Designing a minibinder against a MerR-type protein

A tyrosine flanked by leucines stands out on one helix of the target, an HTH merR-type domain-containing protein from Levilactobacillus. The starting binder has three helices and 92 residues.

Target sequence: MSQYLFLKKDKIRLLSSQLDSLYWLLVSSEGSSSMTTYTTKQVADRLNMSVSQLQYYDQLGIIPDLQRTANGYRQFTAANVTWLTQVKVFIDSGMPLKDIQRLTTLVLAGKRQTAAQQNAIIADHLAHLKHRQAETAAQITFIENFLAEHPTD

Starting binder: GPLTLREALVELRRIVRRAQAEIQAFEARDDDDEDIEGAYERLRRAQARAHEELKAVLERLARETDDADIRDFADALLDLVTSIFYGFLAPD

A model of the two together, with the target as the first chain:
Amino acid sequence: MSQYLFLKKDKIRLLSSQLDSLYWLLVSSEGSSSMTTYTTKQVADRLNMSVSQLQYYDQLGIIPDLQRTANGYRQFTAANVTWLTQVKVFIDSGMPLKDIQRLTTLVLAGKRQTAAQQNAIIADHLAHLKHRQAETAAQITFIENFLAEHPTD
Amino acid sequence: GPLTLREALVELRRIVRRAQAEIQAFEARDDDDEDIEGAYERLRRAQARAHEELKAVLERLARETDDADIRDFADALLDLVTSIFYGFLAPD
Repeated sequence: MSQYLFLKKDKIRLLSSQLDSLYWLLVSSEGSSSMTTYTTKQVADRLNMSVSQLQYYDQLGIIPDLQRTANGYRQFTAANVTWLTQVKVFIDSGMPLKDIQRLTTLVLAGKRQTAAQQNAIIADHLAHLKHRQAETAAQITFIENFLAEHPTD
Repeated sequence: GPLTLREALVELRRIVRRAQAEIQAFEARDDDDEDIEGAYERLRRAQARAHEELKAVLERLARETDDADIRDFADALLDLVTSIFYGFLAPD
């Protein structure tokens, strides 16, 4: 595999996955777009999450303005799905759920008005990711040297 | 006349399918292709073009609709589109 392609592969995979989620929203909005709601199961399947994960995230308050039917079933809007699609990158990259709760609270208080505070939380997470990246690179170098000094032939 | 939601969805789907097809075409290339860097740069330019087209349709929909629910839908999709393409197009 080309070294160049290897470094780009994860960016392409994320883009492809997010375009698929966008396409699903566009198709499922046909005929009644802004009023279409989704079940917990539909959202879980689309975002590759479990129903239990989404219920837990709701209990933590990280899904803003989530509505319920008269019978108590969750109704996810397109806005809920777009939020979850975006925040899943933060979840999958290890942002603490407490920080995601803080982001959700800021968005509810006023997305544009609290943008600086939102950006500070995200920038801190980025710094942690870069630190882990440097640690991983050092670990790879160590293991490469270990293998070079213990050849199987 | 004003852009309807139905007309916007047709255009948005068309743009997204093209963006998806461009990824599929890139991924079908041989890993040993001598011009892989050129192919990747062409992919980036195609995605940047898709981003601008999606943004234009959604901004027009949000501007022209008098339906608050459609405006909220367009605004939510604008946020998602921005996040998707910024994540791919930002410099390494």

All structures and effects on binding here are a computer model's estimates, not measurements. Each trial mutates the template, meaning the best binder so far, and is compared with it. Residues belong to the binder unless marked as the target's.

Trial 1. Problem: Explain what L9→D, L12→I and D31→S do to binding. Solution: They leave predicted binding about unchanged, and the template stays. In helix 1, I12 covers target L26 as the leucine does, while D9 loses target S29 and only grazes target L26. Loop residue 31 lets go of target L5, so these lost contacts seem dispensable.

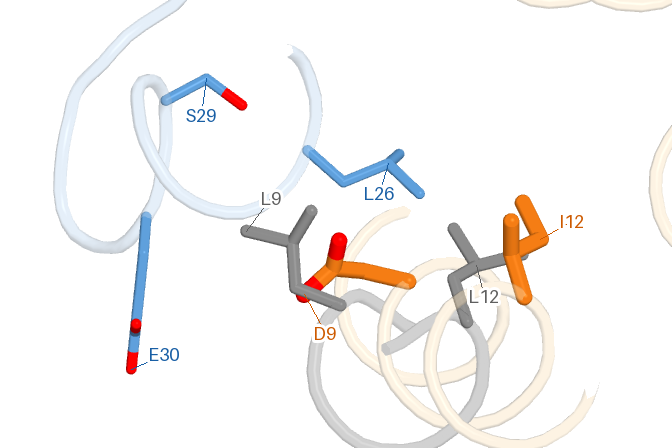
L9→D and L12→I near target L26, S29 and E30, with old side chains gray, new ones orange and target residues blue. Each close-up shows one of several predicted models, with close polar atoms joined by dashes; a bond that most other predictions lack is treated as absent in the text.

Trial 2. Problem: Characterise the effect of L12→K. Solution: Very unfavourable: predicted binding suffers badly, and the mutation is dropped. L12 rests on target L26, whereas the lysine variant has no reliable placement. A charge is probably costly against this greasy surface, which accepts leucine or isoleucine.

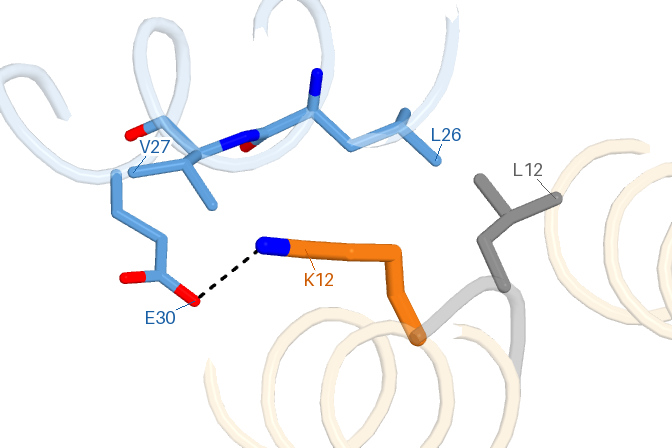
L12→K near target L26, V27 and E30.

Trial 3. Problem: Suppose we introduce L12→Y, R13→N and A19→Q. What happens to binding? Solution: It is predicted to fall sharply, so none is kept. In the template, L12 meets target L26, A19 brushes target L19, and R13 lies across target Y23, L26 and V27 while pairing with target E30. The variant's position is uncertain. Crowding by tyrosine or the shorter reach of asparagine could be responsible.

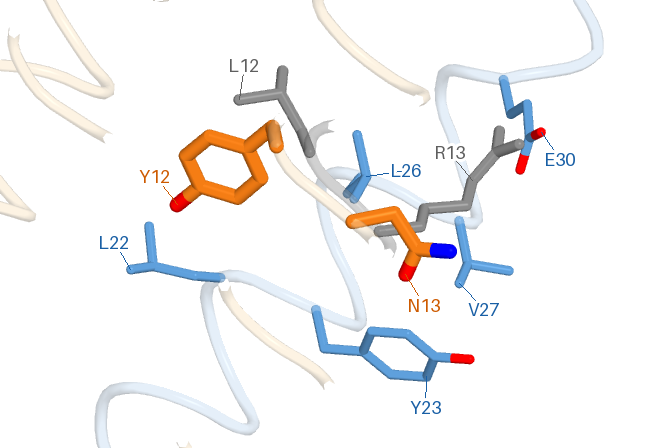
R13→N and L12→Y near target Y23, L26, V27 and E30.

Trial 4. Problem: Does binding get worse or better with L80→F? Solution: Better, the prediction says, and this becomes the template. In helix 3, F80 keeps the leucine's contacts with target L22, T82 and T85 and adds target Q86. L77 also takes over from I84 against target L22. A broad, flat ring probably fills this space between target helices more fully.

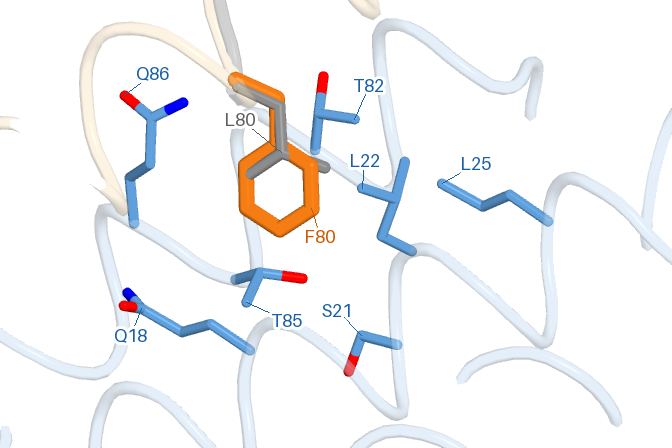
L80→F among target L22, T82, T85 and Q86.

Trial 5. Problem: Explain what R17→D, F26→L and G87→R do to binding. Solution: They greatly impair predicted binding and are discarded. In the template, R17 leans on target Y23, F26 covers target L5 and I12, and G87 lies near target K11. No dependable complex emerges for the variant. Smaller side chains at 17 and 26, or a positive charge near the lysine, might each hurt.

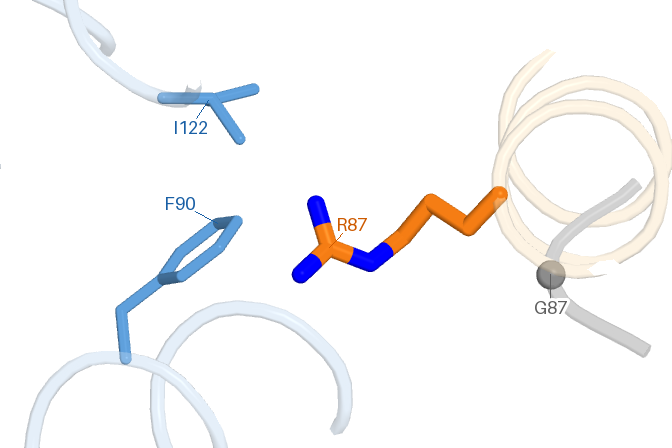
G87→R with target F90 and I122.

Trial 6. Problem: Characterise the effect of I23→N, I36→L and F80→H. Solution: Neutral: computed binding is about the same, and the template stands. N23 gives up target L15 but meets target I12 and hydrogen-bonds to target S16. Residue 36 stays on target L5. The smaller ring of H80 holds target T82 and T85 but loses target L22 and Q86, so gains and losses may cancel.

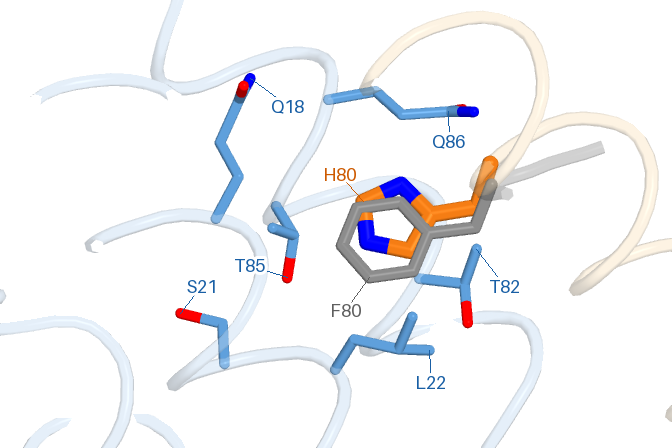
F80→H among target L22, T82, T85 and Q86.

Trial 7. Problem: If we introduce G87→D and F88→M, what happens to binding? Solution: Predicted binding drops steeply, and both are set aside. F88 lies against target K11, I12 and L15, with a backbone hydrogen bond to that lysine. The variant docks differently, putting M88 on target L5 and K8, and D87 on target Y4. The end of helix 3 may therefore help position the binder.

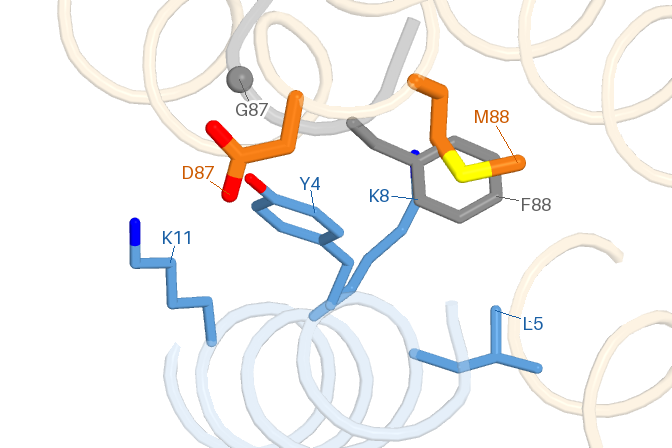
F88→M and G87→D near target Y4, L5, K8 and K11, with the old binder laid onto the new pose.

Trial 8. Problem: Is binding worse or better with E11→R and R42→E? Solution: Most likely neither, by prediction, so the template remains. These positions in helices 1 and 2 make no lasting contact with the target before or after, which probably explains why reversing their charges matters little.

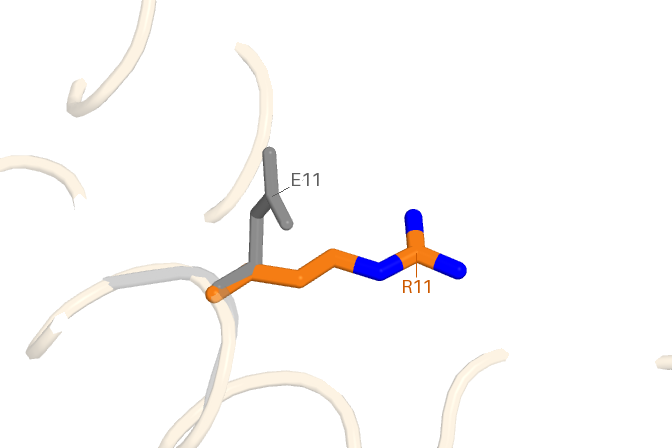
E11→R, with no target residue close enough to draw.

Trial 9. Problem: Explain what V16→M does to binding. Solution: It leaves modelled binding much as it is and is not adopted. Methionine keeps the valine's contacts with target L22 and Y23 and reaches target L19, but Q20 loses that same leucine. One contact seems simply to replace another.

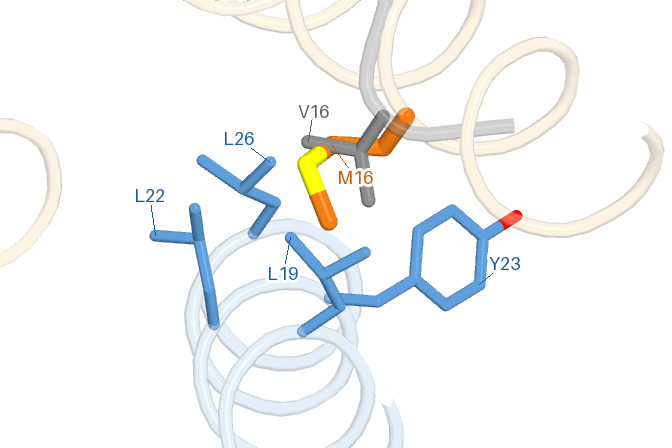
V16→M near target L19, L22 and Y23.

Trial 10. Problem: Characterise the effect of F73→T and F85→N. Solution: Unfavourable: predicted binding suffers, and the template is retained. In helix 3, F73 spans target S29, M35 and A78, and F85 covers target L19. T73 merely skims target S34, and N85 target L15. Small polar side chains probably leave uncovered the nonpolar surface that the rings bury.

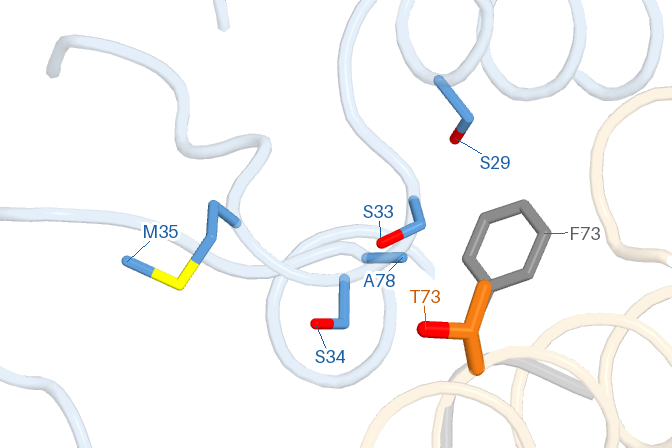
F73→T near target S29, S34, M35 and A78.

Trial 11. Problem: Suppose we make R13→F, F26→L and F73→Y. What happens to binding? Solution: It is expected to decrease greatly, and none carries forward. F13 keeps the arginine's neighbours but cannot form its salt bridge to target E30. L26 loses target L5 and hardly reaches target I12, while Y73 keeps its packing and adds a hydrogen bond to target S29. F26→L also appears in trial 5, making it a suspect, though it is never tested alone.

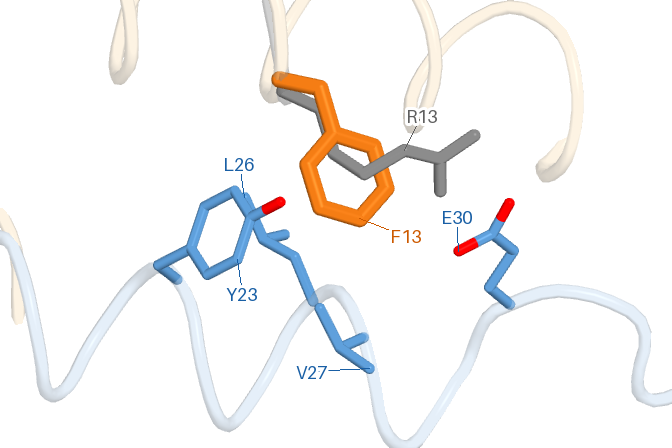
R13→F near target Y23, L26, V27 and E30.

Trial 12. Problem: Does binding get worse or better with R13→I and Q20→R? Solution: Better, according to the model, and both enter the template. I13 gives up the salt bridge and target Y23 but sits against target L26, V27 and E30. R20 keeps target L19, gains target Y23, and turns the glutamine's hydrogen bond with target D20 into a salt bridge. Charge pairing and nonpolar packing may both be better placed, but their shares cannot be separated.

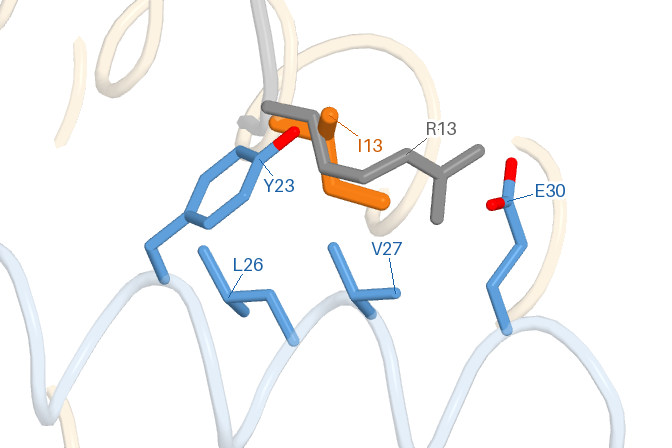
R13→I near target Y23, L26, V27 and E30.

Trial 13. Problem: Explain what I13→F, I23→L and E37→T do to binding. Solution: They impair predicted binding and are left behind. F13 keeps target V27 and gains target Y23 but loses target L26 and E30, while R17 loses its hydrogen bond to the tyrosine. L23 adds target I12 to its contacts, and T37 withdraws from target Y4. Both F13 variants fare poorly, hinting that the ring fits awkwardly, although each has other mutations.

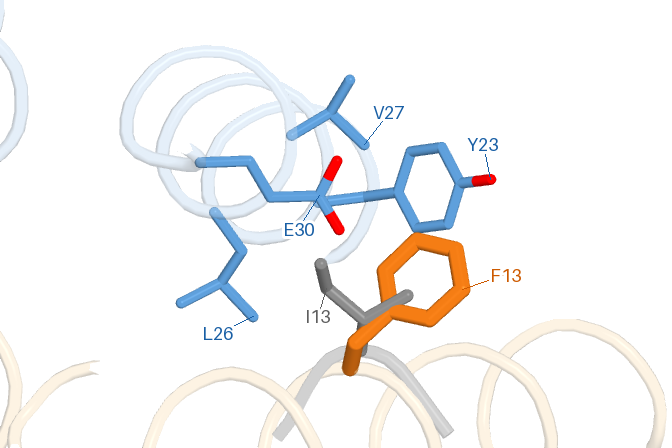
I13→F near target Y23, L26, V27 and E30.

Trial 14. Problem: Characterise the effect of V16→M and D69→W. Solution: Unfavourable: computed binding declines, so the template holds. M16 trades target L26 for target L19, which R20 loses. W69 settles on target M35, which the aspartate scarcely reaches, and L5 loses that contact. The larger side chains may just displace their neighbours. V16→M alone is neutral in trial 9, but on an earlier template, so the tryptophan is not necessarily the cause.

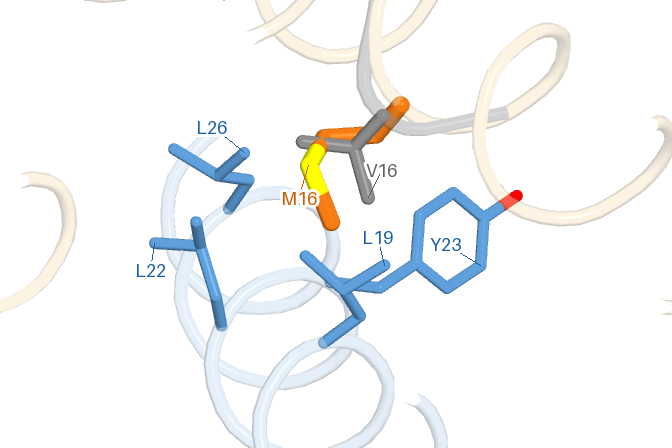
V16→M near target L19, L22, Y23 and L26.

Trial 15. Problem: If we introduce V10→A, S83→N and F88→L, what happens to binding? Solution: It is predicted to increase, and all three join the template. A10 sheds a marginal contact with target E30. N83 hydrogen-bonds to target Q86, which the serine only just reaches. L88 keeps target L15 but releases target K11 and I12, while I23 gains target I12 and E37 pairs with target K8. The new polar bonds may outweigh the losses, though no mutation is isolated.

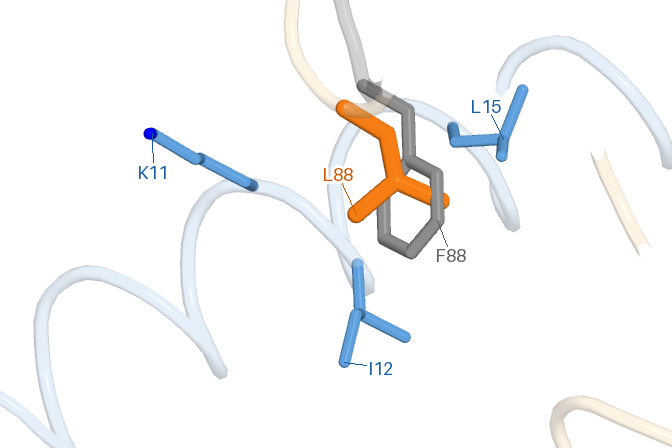
F88→L near target K11, I12 and L15.

Trial 16. Problem: Is binding worse or better with R20→Y, F80→M and I84→R? Solution: Much worse, by prediction, and the template is unchanged. Y20 hydrogen-bonds to target D20 but forfeits the salt bridge and target Y23. M80 gains target S21 but loses target Q18 and Q86. R84 abandons the isoleucine's packing on target L15, Q18 and L19 for a hydrogen bond to target N119. These hydrogen bonds probably cannot repay the lost packing and charge pair.

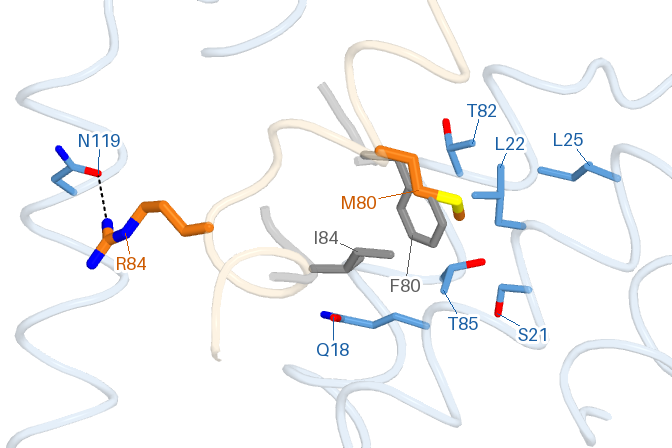
F80→M and I84→R near target Q18, S21, L22, T82, T85 and N119.

The best design comes from trial 15. It carries V10→A, R13→I, Q20→R, L80→F, S83→N and F88→L, has a confidently modelled interface, and is predicted to bind far better than the start.

Final binder: GPLTLREALAELIRIVRRARAEIQAFEARDDDDEDIEGAYERLRRAQARAHEELKAVLERLARETDDADIRDFADALLDFVTNIFYGLLAPD

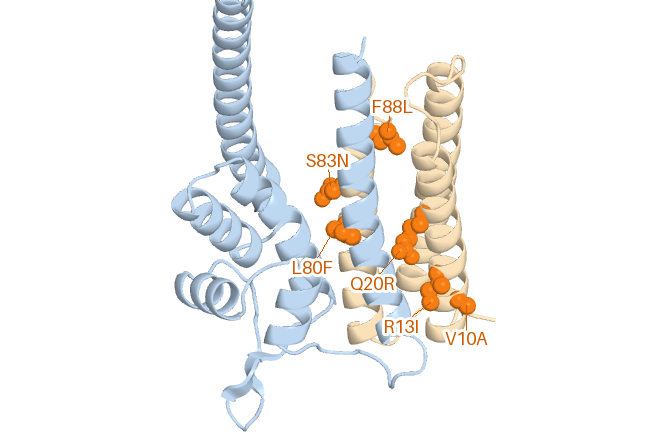
The final complex, with the target pale blue, the binder pale orange and side chains that differ from the start as orange spheres.

What does this target want? The predictions favor nonpolar cover along its helix from I12 to V27, supplied by aliphatic side chains at binder positions 12, 13, 16, 84 and 88. They favor phenylalanine at 80, between target L22 and T82, and keeping the rings at 26, 73 and 85. Polar partners line this surface: R20 for target D20, N83 for target Q86, and E37, D79 and D92 for target K8, K111 and K11.

The clearest thing to avoid is lysine at 12. From combined mutations only, the predictions also lean against phenylalanine at 13, a charge at 84 or 87, and shrinking the rings at 26, 73 and 85.